Changing a nanobody residue by residue against a KaiB domain protein

The target was a KaiB domain-containing protein from Bacteroidota, or possibly one domain of it. Its binding site combined a strand, the face of a helix and nearby loops. All structures and binding effects described here, however plausible, were computed and not measured.

Target sequence: MEPLLDPADGPEEAAGPEYLLHLYITGATNNSTRAVRNIKEICEEHLKGRYELLIVDVYQQPELAQEKDLIGVPTLIKLRPGLVRRMVGDFSDRERVLKALGVIPPATVIGNE

Starting nanobody: DVQLVESGGGLVQAGGSLRVSCAASGRTSSIQVMGWFRQAPGKEREFVAAIQGIIGITYYADSVKGRFTISRDSAKNTVYLQMNSLKPEDTAVYYCAAGKRIHLTRLSERDVYAYWGQGTQVTVSS

Folding the sequences together gives this model.
């Protein structure tokens, strides 16, 4: 009997992070610095222990940004959970970021159609 | 390929200060984070501090926060660890490490770092 290699043998992909986030920045600009600090603060306050954040400096590693179709920087991409979501800016509006990531607090349940 | 060379270790009395440095050479464009780990005799290598590339955001282990400062000279691909208010428990071999990615939530983990130096001894006498 050969060993079975089950791709879902770890029922917790959550042994890895529940939230997988990539943040694309362009060097040491004020916007880039604020974006990194803002996202880190938000995630530590709301997602502590539940997220992984990879930061890509497009100036240093432009090849990592080529396929991402970035329309601006800084850009935050949530790769997990659920659908891929993208947000551009310095992320100073915490509620907007939390809503975009699908994290608490949820927006008012207003039945957006 | 990347080579890391530490320097500046030595003997210092408790309460004193010491600065260690790490120079990177080779394919340094692949380096996105640099950091320091330390290993005391009989203990596992533990995280001390890290600095991410161009923005210069820093991370510290709780045991050194407020006493140690990591900094970077991007022109020379060199990082420094300024160690103030040294204690005998800071005695260790200090290793420079470099990673290819900025895994912001995992900078304390050895597996994030692809390149390692040979280490420099820091001894803090009581």
């Amino acid at each position: 009997m050969e060993p079975l290699l089950d791709p879902a043998d770890g029922p917790e992909e959550a042994a890895g992070p529940e939230y997988l986030l990539h943040l694309y920045i362009t060097g040491a600009t004020n916007n880039s610095t604020r974006a990194v600090r803002n996202i880190k603060e938000i995630c530590e306050e709301h997602l502590k222990g539940r997220y992984e954040l990879l930061i890509v400096d497009v100036y240093q590693q432009p090849e990592l940004a080529q396929e991402k179709d970035l329309i601006g920087v800084p850009t935050l991409i949530k790769l997990r959970p659920g659908l891929v979501r993208r947000m551009v800016g310095d992320f100073s509006d915490r509620e907007r970021v939390l809503k975009a990531l699908g994290v608490i607090p949820p927006a008012t349940v207003i039945g957006n159609e | 390929d990347v080579q890391l060379v530490e320097s500046g270790g030595g003997l210092v009395q408790a309460g004193g200060s010491l600065r260690v440095s790490c120079a990177a050479s080779g394919r340094t464009s692949s380096i996105q984070v640099m950091g320091w780990f330390r290993q005391a005799p009989g203990k596992e290598r533990e995280f001390v501090a890290a600095i991410q590339g161009i923005i210069g955001i820093t991370y510290y282990a709780d045991s050194v926060k407020g006493r140690f400062t990591i900094s970077r000279d991007s022109a020379k691909n060199t990082v420094y660890l300024q160690m103030n208010s040294l204690k005998p428990e800071d005695t260790a071999v200090y290793y420079c490490a470099a990673g290819k990615r900025i895994h912001l939530t995992r900078l304390s983990e050895r597996d994030v770092y692809a390149y390692w130096g040979q280490g420099t001894q820091v001894t803090v006498s009581s």

Residues are numbered sequentially along each chain, not by an antibody scheme. In the starting model, the binder's CDR3 loop ran along the target strand, where binder Ile102 and Leu104 made backbone hydrogen bonds to target Ile55 and Leu53, respectively. CDR2 lay against the helix bearing target Val36 and the loop at Gly27 and Ala28, while CDR1 reached target Gln61. Each step changed a binder residue in the running best, which at first was the starting design.

The first step was His103→Tyr in CDR3, where the histidine hydrogen-bonded to target Glu52 and lay against Leu54. The prediction was that, should this change be made, recognition of the target would continue essentially unaltered. Tyrosine kept the Leu54 contact but not the hydrogen bond, suggesting that a ring against the leucine was sufficient. Histidine was retained.

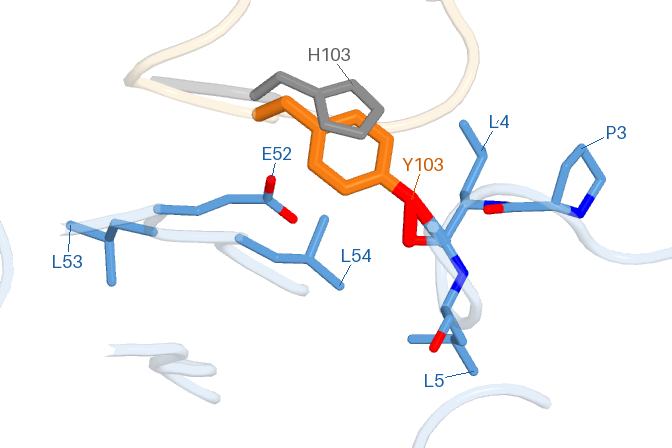
His103→Tyr near target Glu52, Leu53 and Leu54, with the old side chain in gray, the new one in orange and target residues in blue. These views use one predicted model apiece and draw its polar contacts as dashes; the description keeps to bonds found in a majority of the models.

Ser30→Val altered a CDR1 residue that had no steady contact with the target. Applied to this binder, the change was predicted to be neutral for binding. Valine made no lasting contact either, so its added hydrocarbon presumably had nothing to cover, and serine stayed.

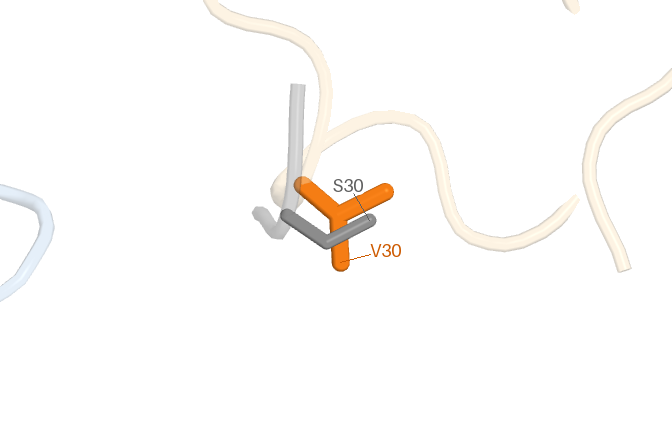
Ser30→Val, with no target residue close enough to be drawn.

Thr105→Ala shortened a CDR3 side chain that rested on target Tyr51 and Glu52. The computed consequence was weakened binding, and the change was dropped. The variant could not be placed reliably on the target, but alanine probably offered too little surface to replace the threonine at this end of the strand.

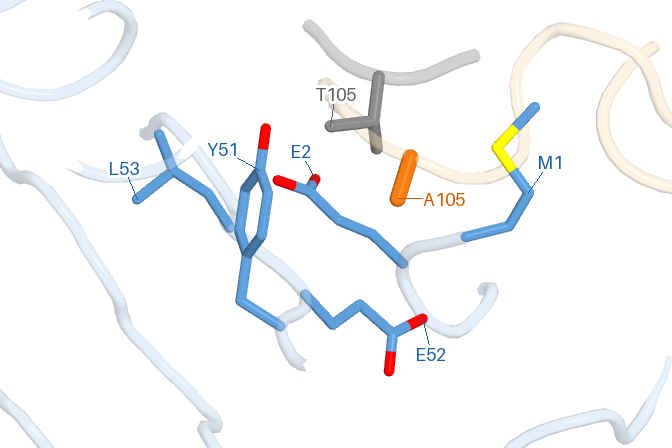
Thr105→Ala beside target Tyr51, Glu52 and Leu53.

Ile54→Thr came next, in CDR2, where the isoleucine touched target Gly27, Ala28 and Asp57. Following this change, predicted binding was about the same. Threonine, which is also branched near the backbone, kept those contacts and added a hydrogen bond to target Asp57. That bond may only have repaid the loss of hydrocarbon surface, and isoleucine remained.

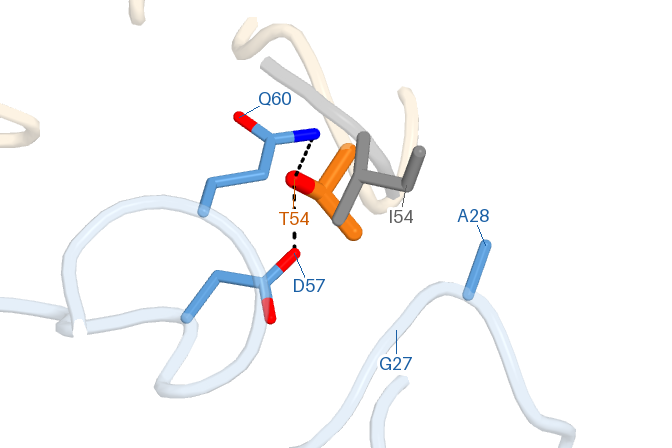
Ile54→Thr with target Gly27, Ala28, Asp57 and Gln60.

Arg106→His replaced the CDR3 arginine that lay against target Glu52 and formed a salt bridge with it. The binder bearing this change underperformed the running best in the prediction and had no dependable bound arrangement. Histidine is shorter and mostly uncharged at neutral pH, so it probably could not maintain the ion pair. Arginine was kept.

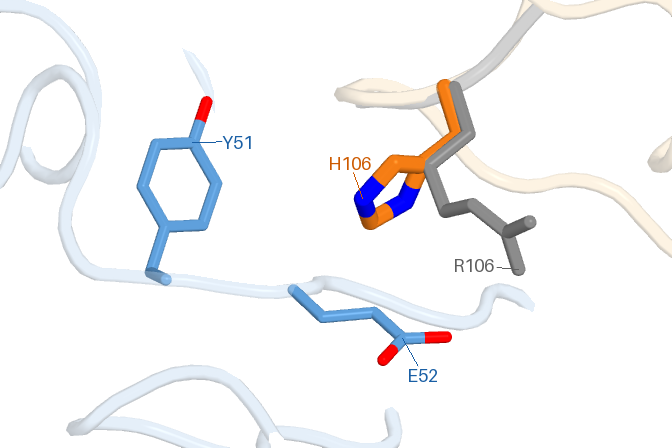
Arg106→His beside target Tyr51 and Glu52.

Ile54→Tyr put an aromatic ring in place of the isoleucine next to target Gly27, Ala28 and Asp57. The computed verdict on binding was unfavorable, and the change was set aside. The variant's position was uncertain, but since the compact threonine had been tolerated, tyrosine may simply have been too large for the space beside this loop.

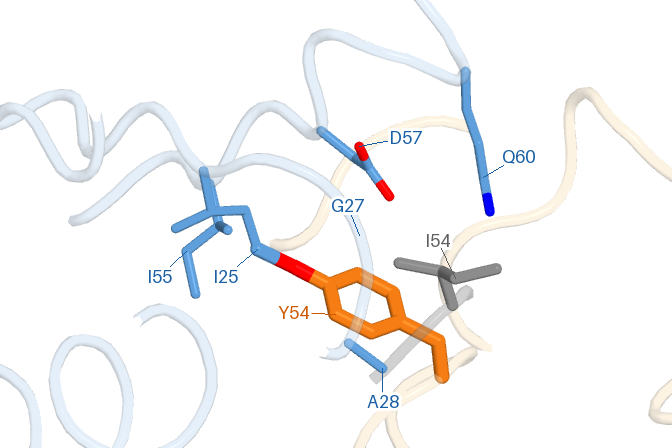
Ile54→Tyr among target Ile25, Gly27, Ala28 and Asp57.

Gln32→Leu removed the amide of the CDR1 residue that touched target Gln61. Should this change be made in the starting design, the model indicated, recognition would deteriorate. No trustworthy complex emerged to show why. One possibility was that, with the loops seated as they then were, a polar side chain better suited the neighboring target glutamine. Binder Gln32 stayed in the running best.

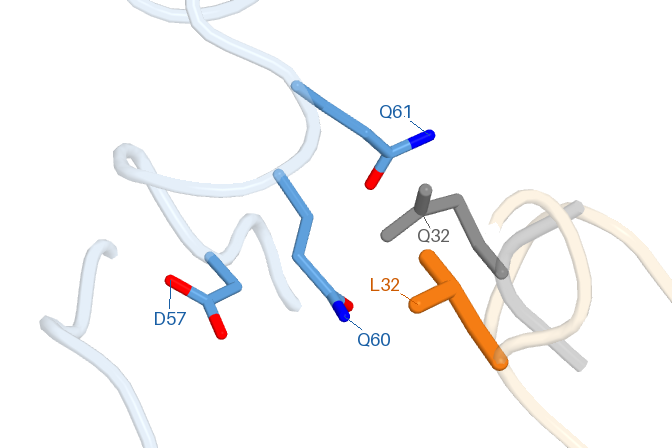
Gln32→Leu near target Asp57, Gln60 and Gln61.

Arg106→Tyr exchanged the salt-bridge partner of target Glu52 for a large, neutral residue. The change was predicted to be detrimental to binding and was not adopted. Its bound geometry was unresolved. With both histidine and tyrosine faring worse, the likely requirement was arginine's positive charge and reach, which neither ring supplied.

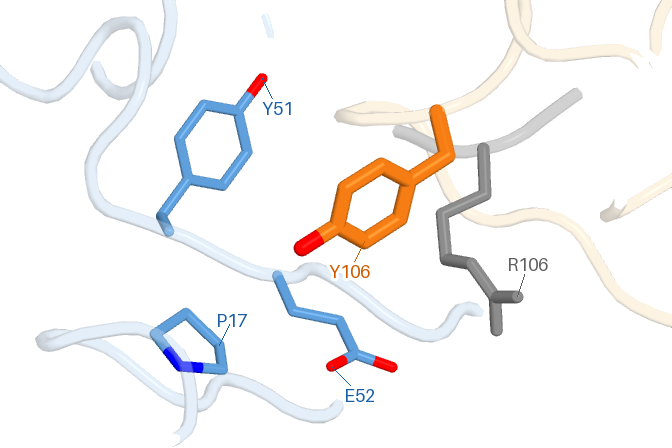
Arg106→Tyr with target Pro17, Tyr51 and Glu52.

Leu104→Gln altered a CDR3 residue whose side chain lay against target Lys40, Leu53 and Ile55, and whose backbone bonded to Leu53. The predicted consequence was weaker binding, so leucine stayed. The model did not settle on a convincing complex. Glutamine could in principle make the same backbone bond, so the likelier problem was a polar amide in the largely hydrophobic space between strand and helix.

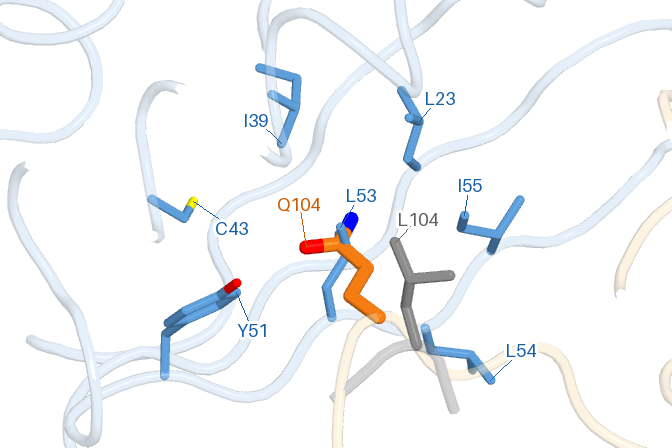
Leu104→Gln, laid onto the earlier design's pose, among target Leu23, Ile39, Leu53 and Ile55.

Thr105→Lys introduced a long, charged side chain where threonine met target Tyr51 and Glu52. Following this change, computed binding was reduced, and the binder's placement became doubtful. Although a lysine near a glutamate might seem attractive, this result and the one for alanine suggested that the position depended on threonine's compact, branched shape. Threonine was retained.

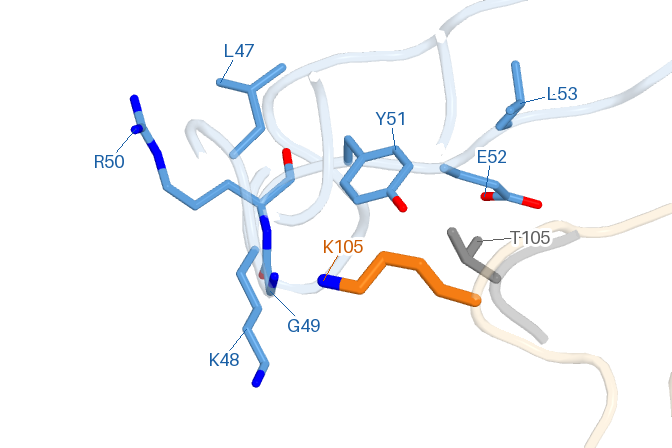
Thr105→Lys, laid onto the earlier design's pose, near target Arg50, Tyr51 and Glu52.

Ile55→Trp enlarged the CDR2 residue nestled against target Ile25, Ser32, Thr33 and Val36. The binder bearing tryptophan was predicted to underperform the running best, and no reliable fit was found for it. The indole ring was probably too bulky for a spot against the helix that an aliphatic side chain already filled. The change was discarded.

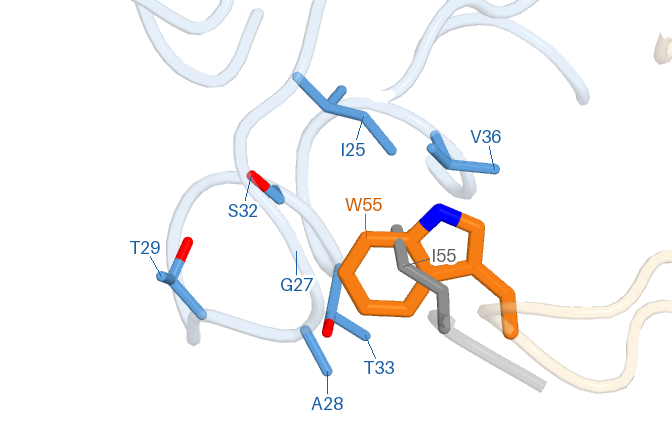
Ile55→Trp among target Ile25, Ser32, Thr33 and Val36.

Arg101→Leu changed a CDR3 residue that lay across target Leu54 and Leu64. Here the predicted verdict on binding was favorable, and the variant became the running best. The new leucine touched target Leu54 but no longer Leu64, and binder Gln32 shifted from target Gln61 to Gln60. Arginine had formed no salt bridge here, so leucine plausibly covered the hydrophobic surface without the cost of drawing a charge out of water.

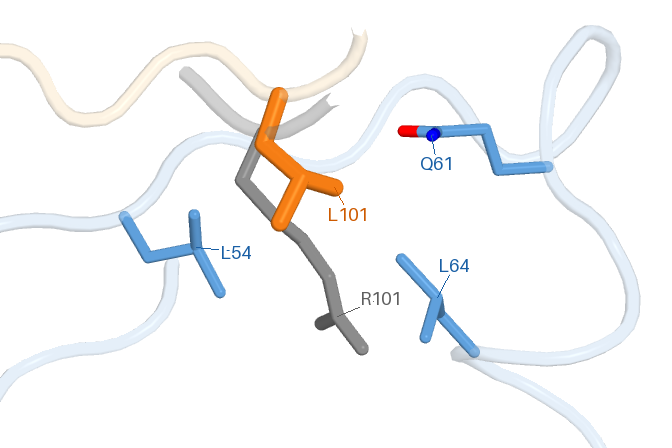
Arg101→Leu with target Leu54, Gln61 and Leu64.

Gln32→Met was made on this new background, in which the glutamine touched target Gln60. With the change made, recognition was expected to continue much as before. Methionine kept that contact and also reached target Asp57. Its flexible chain apparently fitted without offering a net advantage, and it was not carried forward.

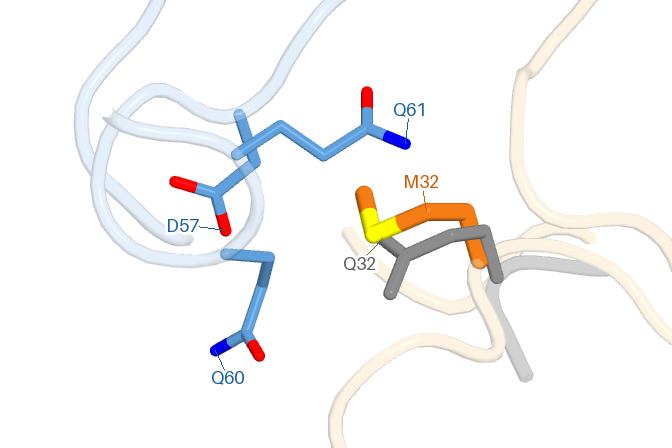
Gln32→Met near target Asp57, Gln60 and Gln61.

Ile57→Asp placed a negative charge in CDR2, where isoleucine had rested on target Val36. Applied to this binder, the change was predicted to be highly beneficial, and it joined Leu101 in the running best. The aspartate formed a salt bridge with target Lys40, which also gained a hydrogen bond from binder Tyr59. Binder Ile54 now touched target Val36, and binder Leu101 reached target Val56. Meanwhile, binder Gln32 slipped from target Gln60, binder Leu104 left target Ile55, and the backbone hydrogen bond from binder Lys100 to target Gln61 disappeared. The new charge pair probably drove the gain, and it seemed to reseat the binder as well.

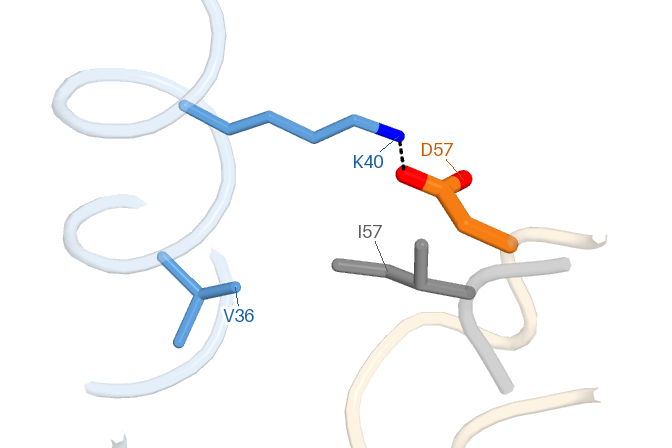
Ile57→Asp beside target Val36 and Lys40.

Gln32→Leu was then tried in the design carrying Leu101 and Asp57, where the glutamine only grazed target Asp57 and Gln60. The computed consequence was greatly strengthened binding, and the change was carried forward. Leucine settled against target Asp57, while the bond from binder Tyr59 to target Lys40 and the contact of binder Thr105 with target Glu52 were lost. These contacts did not readily explain so large a gain. Since the same change had fared worse in the starting design, its value evidently depended on the intervening changes, perhaps because they had altered what position 32 faced.

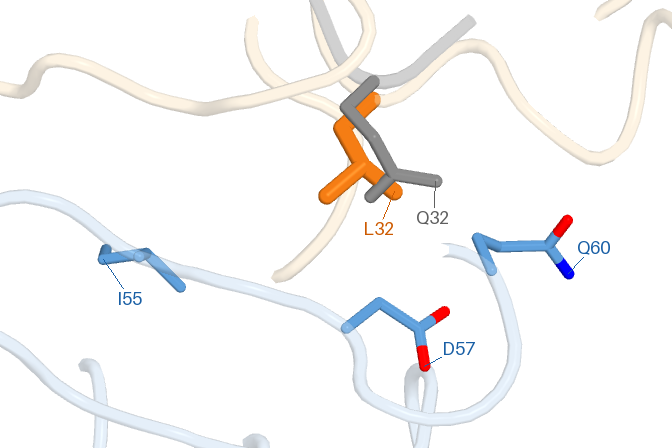
Gln32→Leu near target Ile55, Asp57 and Gln60.

Ile55→Leu moved the branch point of a CDR2 side chain that by now touched target Thr33, Val36 and Arg37. Following the change, predicted binding was essentially unaltered. Leucine kept Val36 and Arg37 but lost Thr33. Taken with the earlier tryptophan result, this suggested that a medium-sized aliphatic residue mattered more than its exact shape. Isoleucine stayed.

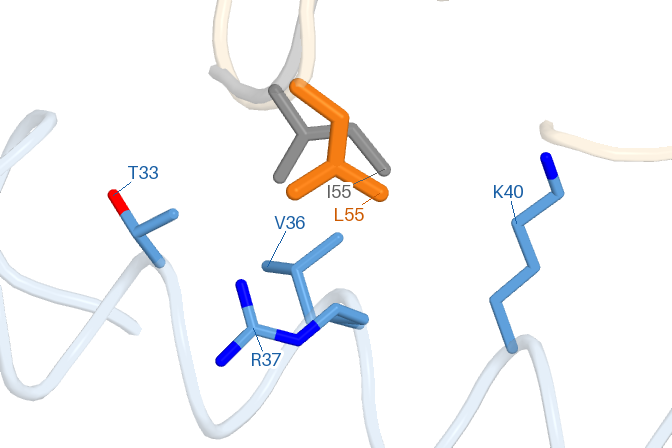
Ile55→Leu against target Thr33, Val36, Arg37 and Lys40.

Ser30→Ala removed the hydroxyl from a CDR1 residue that just brushed target Gln60. In the model, the binder bearing alanine performed like the running best, and the contact remained marginal. As with valine, the position seemed too peripheral to matter, and serine was kept.

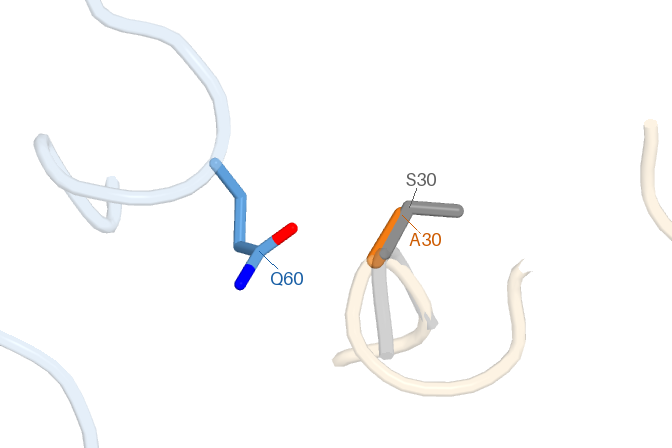
Ser30→Ala near target Gln60.

Leu32→Arg placed a positive charge where the CDR1 leucine lay against target Asp57. The predicted verdict on binding was strongly unfavorable, and leucine was retained. Arginine nevertheless formed a salt bridge with target Asp57 and touched Gln60, so the contacts alone did not explain the loss. The cost of confining and partly dehydrating a long, charged side chain may have exceeded what the ion pair returned.

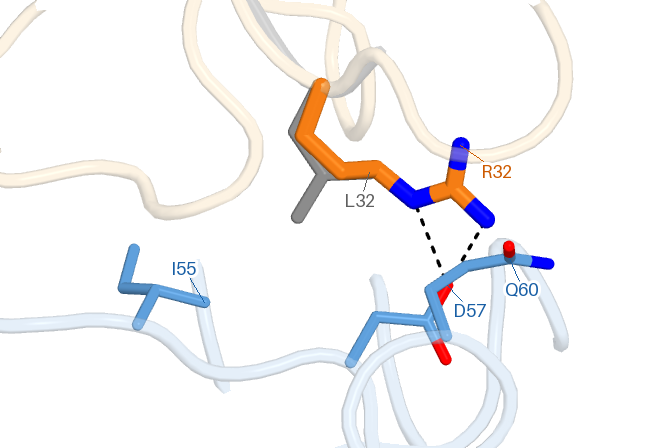
Leu32→Arg with target Ile55, Asp57 and Gln60.

The best design overall therefore carried Gln32→Leu/Ile57→Asp/Arg101→Leu. It was predicted to bind far better than the starting nanobody, and its interface was modelled with confidence.

Final nanobody: DVQLVESGGGLVQAGGSLRVSCAASGRTSSILVMGWFRQAPGKEREFVAAIQGIIGDTYYADSVKGRFTISRDSAKNTVYLQMNSLKPEDTAVYYCAAGKLIHLTRLSERDVYAYWGQGTQVTVSS

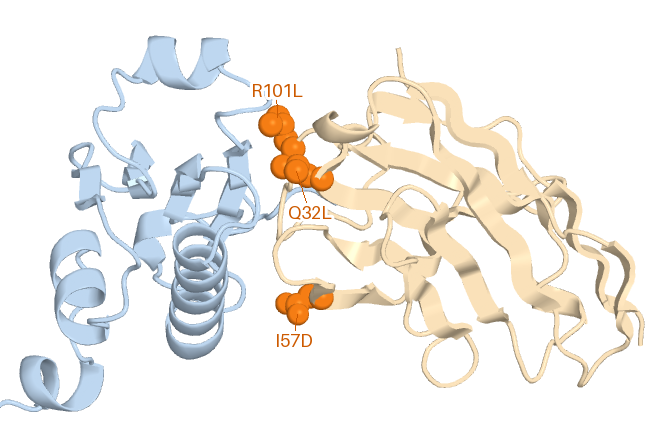
The whole final complex, with the target in pale blue, the binder in pale orange and the side chains that differ from the start as orange spheres.

Along the target strand, the predictions favored a CDR3 held by backbone hydrogen bonds from binder Ile102 and Leu104 to target Ile55 and Leu53. Around these bonds they favored leucine at binder position 101, covering target Leu54 and Val56, a hydrophobic leucine at 104, and threonine at 105 against target Tyr51. Either histidine or tyrosine served at 103. Against the target helix, they favored medium-sized aliphatic residues at binder positions 54 and 55, although threonine was tolerated at 54 in the starting design. Charge was favored at binder Asp57, facing target Lys40, and at binder Arg106, facing target Glu52. Leucine was preferred at binder position 32 only with Leu101 and Asp57 in place, and position 30 was indifferent to the changes tried.

The predictions argued against large aromatic residues at binder positions 54 and 55, a polar amide at 104, alanine or lysine at 105, and loss of the positive charge at 106. They also disfavored arginine at 32, even though it made a salt bridge with the target.